Designing a nanobody against a DUF2384 domain protein

The target, a DUF2384 domain-containing protein from Microbacteriaceae: MDVVEYGSWRRAGDEARELTIAQIATRRREVLGVRLVAYIGGEGTTSVVGAWVEGRAVPSADSDARLRTAFHALGILLERWDAVTIQSWFKGMNPLLGDVSPSRFLRERAPEAASDVLVAARFAMIS

The starting nanobody: QVQLQESGGGLVQAGGSLRLSCAASGRTSSIDAVAWFRQTPGKEREFVAAILLSSGRTLYADSVKGRLTISRGNAKNTVSLQMNVLKPDDTAVYYCAALVDTDDYGAIYWGQGTQVTVSS

Predicted starting complex, target first:
Amino acid sequence: MDVVEYGSWRRAGDEARELTIAQIATRRREVLGVRLVAYIGGEGTTSVVGAWVEGRAVPSADSDARLRTAFHALGILLERWDAVTIQSWFKGMNPLLGDVSPSRFLRERAPEAASDVLVAARFAMIS
Amino acid sequence: QVQLQESGGGLVQAGGSLRLSCAASGRTSSIDAVAWFRQTPGKEREFVAAILLSSGRTLYADSVKGRLTISRGNAKNTVSLQMNVLKPDDTAVYYCAALVDTDDYGAIYWGQGTQVTVSS
């Protein structure tokens, strides 16, 4: 049995670690939309996303970690999916995540546990 | 790189049980999840079950829910698939797969497969 390699998965991980949150928010706001970005970050309003993009505010450590995990998952999914499909995946119930959506899972769990979303994203690319 | 070896397959009567095992060697610390797939001739591989190694969370295909159980095995770097109340439709080659995140690539490694045959 051979191996199947996904170069885009490594690039997604590197970018999620290396970019500033402003850079991440700028690149991904167009794909996920400001409502989903704010929701995943655990903040109360969508106006905060603009502040992050413009460098006028810094998200909390937990918000930063959640957003970086979402950005990583997005990069994995872009291997095969367009924005509409990716948004639907983030909003839809996911059995691997205990029948909650990836966006809800990211919002509600400690950042250390959010890595399950990355595994779910990889499974979506091979299913 | 990671090598996977399945074992435990064989011939069993309908209603019987088998326990499959998947042993991983090599860079096993980078394995995030292990899954079982199965394949009959002429068809694409079908997802059966998965376990996330960090949390222990599991996922099952609807066709096997309640009959099959994926778990960490007793031996280090081993994942097991307990298969109960087997049906002829469960006849297939069963493959384990490891989802691995390497420094350079995300990758999926596949084992060689083990045959399960369920007779009526």

On the target, the site spans an N-terminal strand around V4, helices carrying W9 and the stretch from D116 to I126, and a loop around L96. Numbering runs sequentially along each chain, without an antibody scheme. All structures here are predictions, and every verdict on binding is computed from them rather than measured. Each mutant is made from, and compared with, the incumbent, the best design so far.

1. What follows from D to G at position 104, where the binder's CDR3 aspartate hydrogen-bonds to target R10 through a backbone contact? Computed binding goes up sharply, making this mutant the incumbent. The glycine makes a backbone hydrogen bond with target R122, while binder Y105 leaves target E5 for D14. Glycine's flexibility probably lets the loop settle differently.

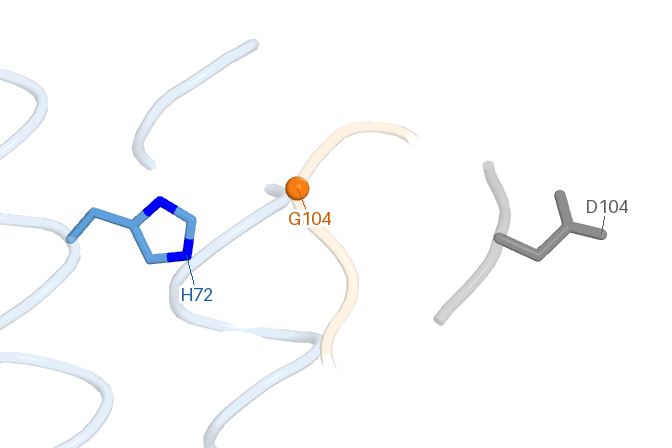
D to G at position 104 near target H72, with the old binder laid onto the new pose, the old side chain gray, the new orange and target residues blue. The close-ups each come from a single predicted structure, whose polar contacts are dashed; a bond that most other predictions lack is treated as absent in the text.

2. How does A to I at position 107 fare, given that this CDR3 alanine only grazes target V3, V4, E5 and W9? Computed binding goes far down. The mutant cannot be placed reliably on the target, so no contacts explain the loss, though a branched side chain may crowd the strand.

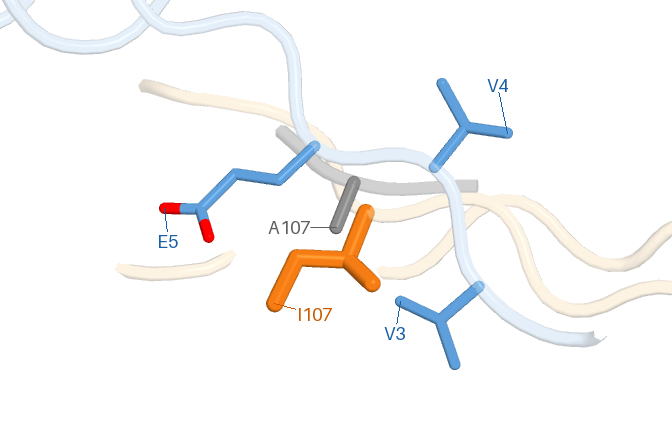
A to I at position 107, with target V3, V4 and E5.

3. Binder I108 pairs its backbone with target V4 and packs against V4, Y6, W9 and I126, so what does I to W at position 108 do? Computed binding goes down steeply. Tryptophan touches target Y6, F123 and I126, but the backbone pairing disappears, and binder L99 loses target F123 and I126. The ring seems too bulky for this hydrophobic pocket.

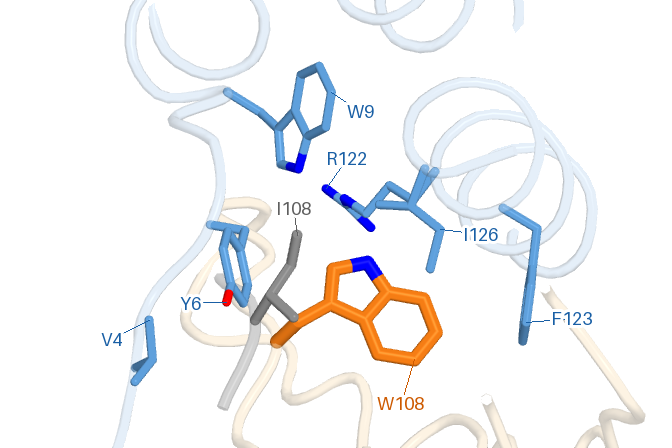
I to W at position 108, among target V4, Y6, W9, F123 and I126.

4. What about S to D at position 54 together with G to E at position 104? The serine, in CDR2, hydrogen-bonds to target D116, and the glycine has its backbone bond with target R122. Computed binding goes down. The pose shifts, the aspartate finds no lasting partner, and the glutamate merely brushes target S8. Repulsion from D116 or a stiffer CDR3 could be responsible; the two cannot be separated.

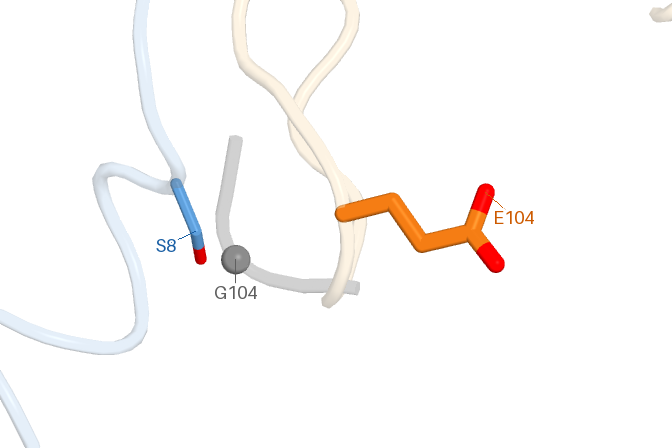
G to E at position 104 near target S8, with the old binder laid onto the new pose.

5. Binder G106 lightly touches target W9 and R122; what comes of G to E at position 106? Down goes computed binding, by a wide margin. The glutamate pairs its backbone with target Y6 and packs against W9, but binder G104, Y105 and L99 lose target R122, R10 and I126, respectively. The new contacts apparently cost the loop its better arrangement.

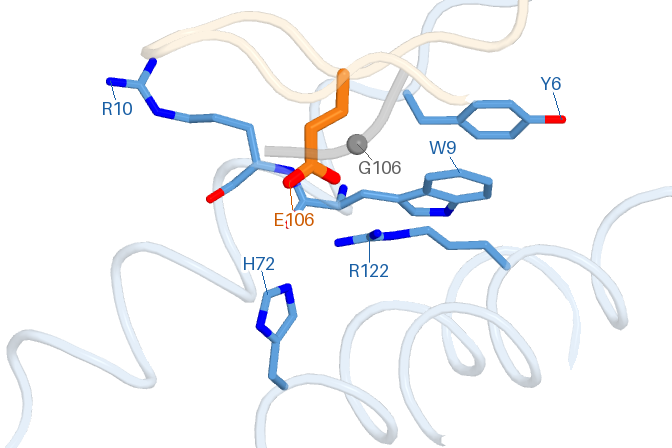
G to E at position 106, with target Y6, W9, R10 and R122.

6. How does D to Q at position 101 affect a binder whose aspartate there forms a salt bridge with target R122? Computed binding goes down. Neutral glutamine hardly reaches the arginine, and binder G104 also loses its bond to it. Binder D32 picks up a salt bridge with R122, seemingly without compensating.

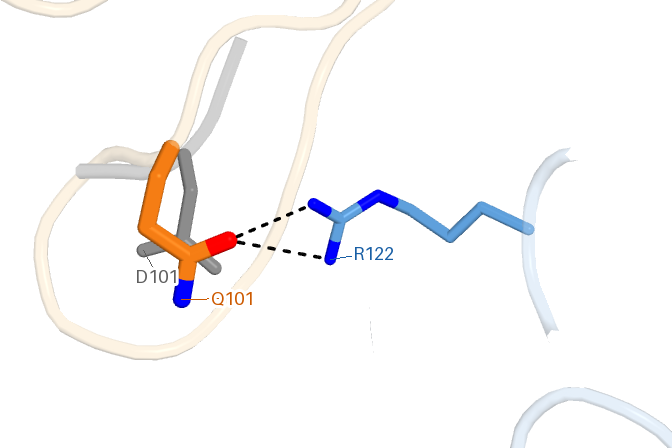
D to Q at position 101, beside target R122.

7. And Y to N at position 109, where the binder's tyrosine rests on target V3? Computed binding holds about level, and the incumbent stays. Asparagine only skims target D2 and V3, so the ring looks dispensable. The salt bridge from binder D101 also vanishes, suggesting that this bridge alone does not explain the previous mutant.

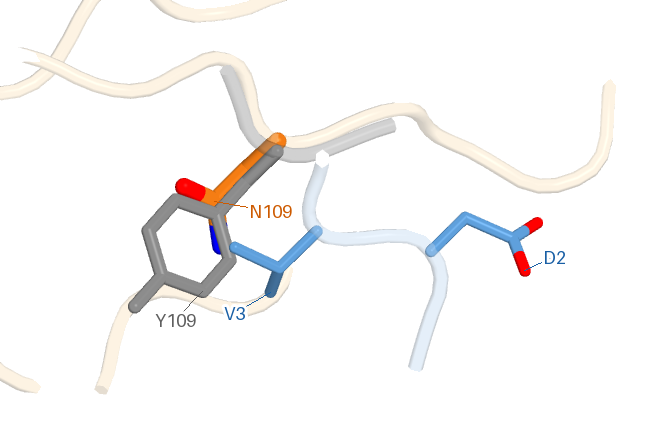
Y to N at position 109, with target D2 and V3.

8. In CDR2, binder L52 lies against target D116 and V119; what is the effect of L to K at position 52? There is a large drop in computed binding. Lysine keeps both contacts and adds a salt bridge with D116, but binder S54 loses its hydrogen bond to that residue. Lysine may displace the serine while putting a charge on a largely hydrophobic surface.

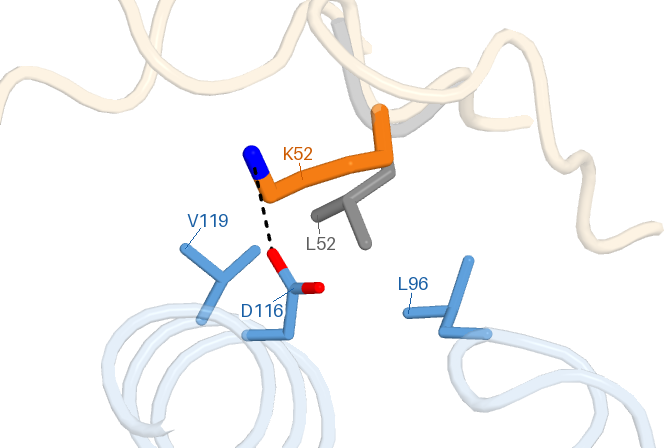
L to K at position 52, with target L96, D116 and V119.

9. What happens with S to P at position 54, where the binder's serine hydrogen-bonds to target D116? Computed binding goes down. Proline makes no consistent contact with the target, and binder D101 loses its salt bridge. Proline has neither a hydroxyl nor a backbone NH to donate, which likely matters beside an aspartate.

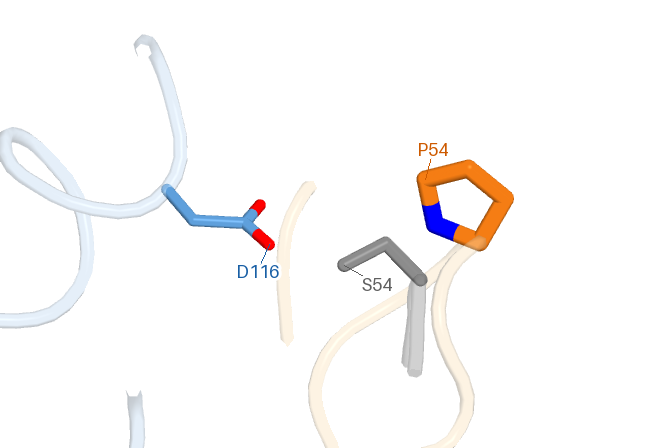
S to P at position 54, near target D116.

10. Binder T58 just brushes target P95 and L96, so where does T to K at position 58 lead? Computed binding is essentially unchanged, and the lysine is not kept. It touches the same residues just as faintly, presumably pointing toward solvent. Elsewhere, binder Q3 and F37 gain contacts with target M1 and S127.

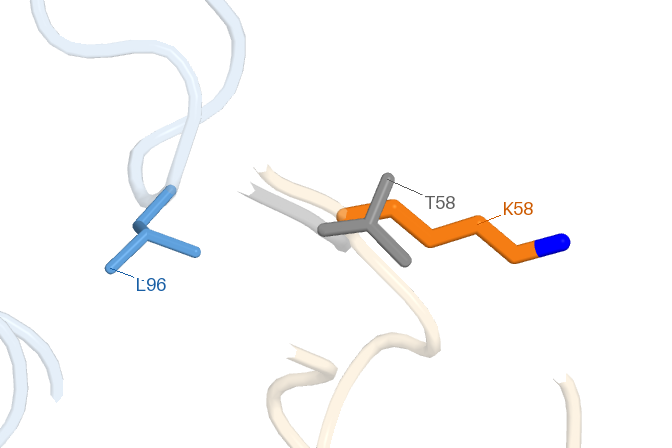
T to K at position 58, near target L96.

11. What does A to V at position 50 bring, where the CDR2 alanine sits against target F123? Computed binding goes up, and this mutant takes over as the incumbent. Valine keeps F123 and also reaches target L96, probably filling a hydrophobic gap. Binder Q3 and F37 gain the same contacts as in the previous mutant, where they brought no benefit.

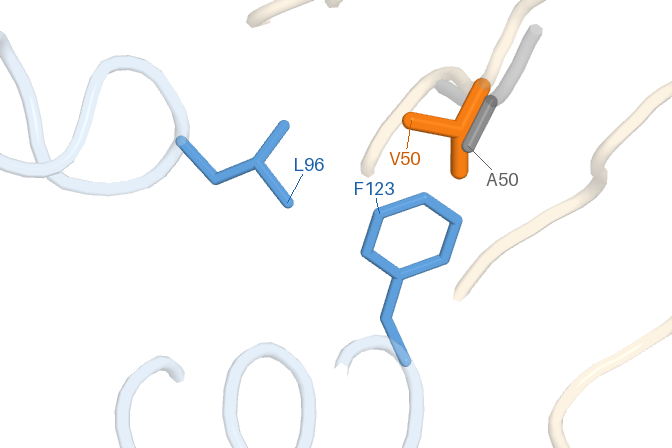
A to V at position 50, with target L96 and F123.

12. Binder R57 lies along target L96, L97 and G98, close to the like-charged R109; how does R to G at position 57 turn out? Computed binding goes down heavily. Glycine retains only a faint touch on L96. The long side chain's packing on the loop appears to outweigh any repulsion.

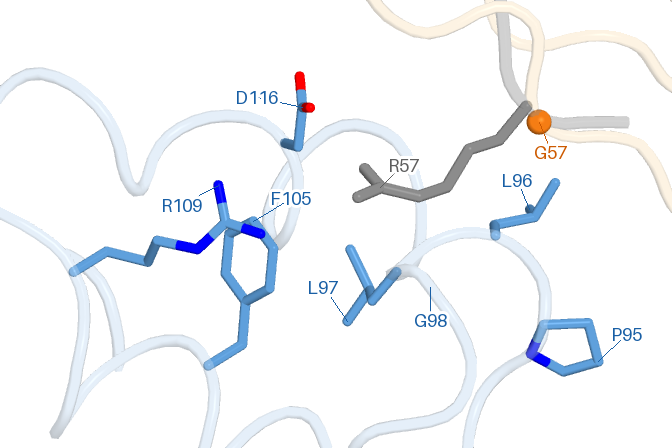
R to G at position 57, with target P95 to G98, R109 and D116.

13. What results from D to G at position 32 alongside S to E at position 55? The CDR1 aspartate packs against target V119, while the CDR2 serine has no regular partner. Computed binding goes down. Glycine nearly loses V119, and glutamate forms a salt bridge with target R109 but sits near the negative D116. Lost packing, repulsion or both may be at work.

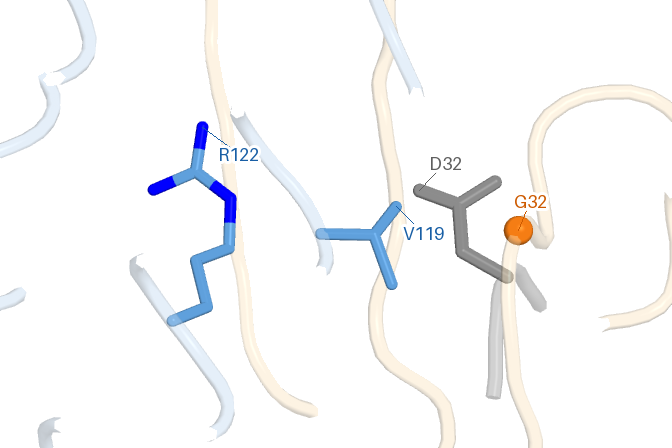
D to G at position 32, with target V119 and R122.

14. How about S to A at position 54, again at the serine bonded to target D116? Computed binding goes down here too. Alanine makes no stable contact, and binder L52 slips off D116. Since alanine differs only by lacking the hydroxyl, that group is the likely common thread among the replacements at this position.

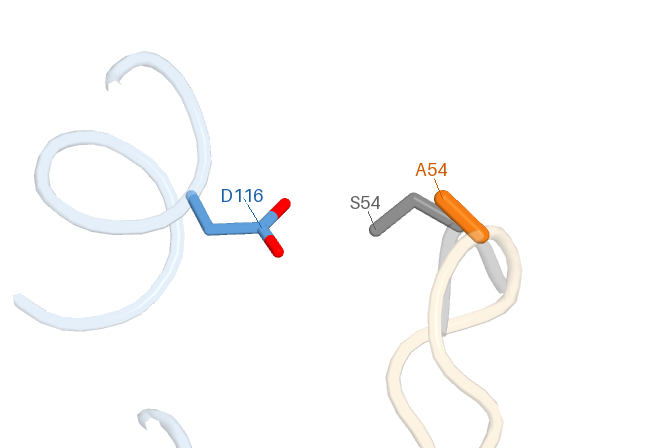
S to A at position 54, near target D116.

15. What follows from D to T at position 32 with I to L at position 108? The aspartate touches target V119; the isoleucine pairs with target V4 and packs against V4, Y6, W9 and I126. Computed binding goes up, and both changes enter the incumbent. Threonine keeps V119. Leucine keeps the pairing and I126 but gives up Y6 and W9, the latter now met by binder L99. This mutant alone cannot assign the credit.

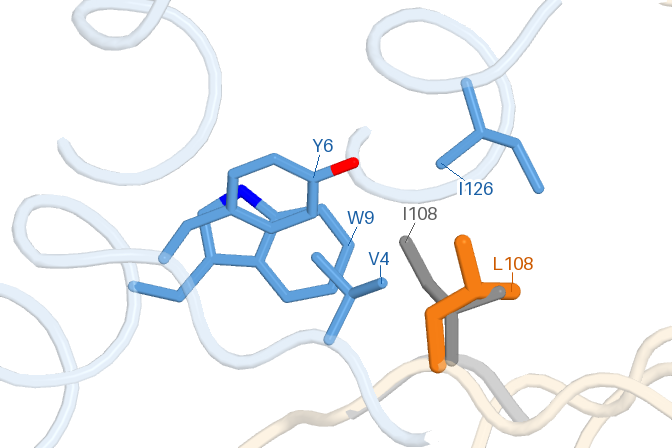
I to L at position 108, among target V4, Y6, W9 and I126.

16. Binder L108 pairs with target V4 and packs against V4 and I126; what does L to I at position 108 do? Computed binding stays about the same, so leucine remains. Isoleucine regains target Y6 and W9, while binder L99 releases W9. With the two residues interchangeable, the preceding gain probably comes from binder T32. Its contacts do not say why, though an uncharged side chain may suit target V119 better.

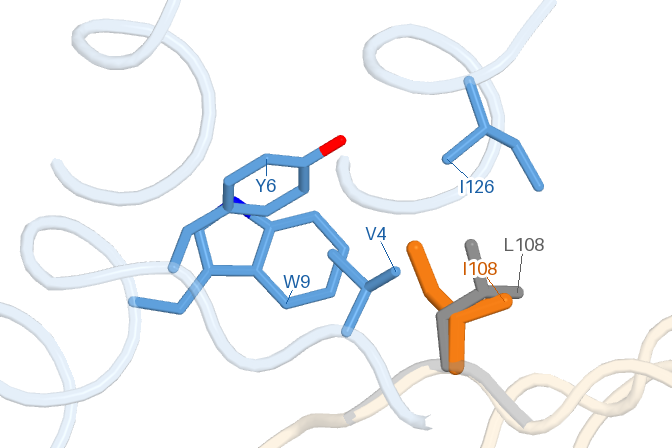
L to I at position 108, with target V4, Y6, W9 and I126.

The best design overall is mutant 15, carrying T32, V50, G104 and L108, with a confidently modelled interface and computed binding far above the start: QVQLQESGGGLVQAGGSLRLSCAASGRTSSITAVAWFRQTPGKEREFVAVILLSSGRTLYADSVKGRLTISRGNAKNTVSLQMNVLKPDDTAVYYCAALVDTDGYGALYWGQGTQVTVSS

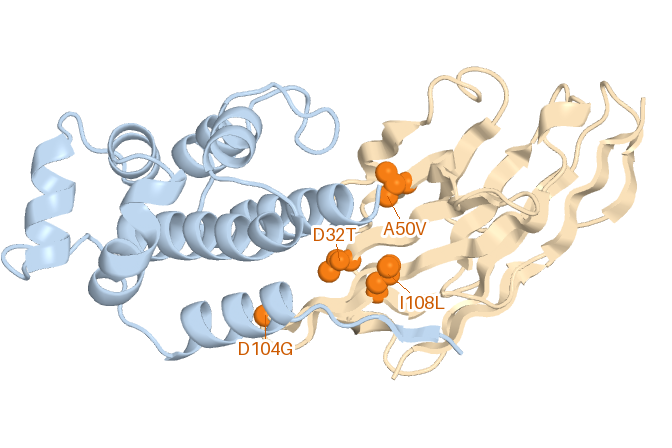
The final complex, with the target pale blue, the binder pale orange and side chains that differ from the start as orange spheres.

For this target, the predictions favor medium-sized aliphatic side chains over its hydrophobic surface: binder V50 against target L96 and F123, binder L52 against target V119, and leucine or isoleucine at 108, its backbone paired with target V4. Binder L99, never varied, covers target W9, F123 and I126. Around this core they favor serine at 54 for target D116, arginine at 57 along the target's L96 loop, aspartate at 101 by target R122, and probably threonine at 32. CDR3 does best with glycine at 104 and 106 and alanine at 107, while positions 58 and 109 tolerate the changes tried.

The predictions argue against bulk at 107 or 108, lysine at 52, glutamate at 106, and stripping the hydroxyl from 54 or the side chain from 57. A new salt bridge is no guarantee of better computed binding, especially when it disturbs its neighbours' contacts.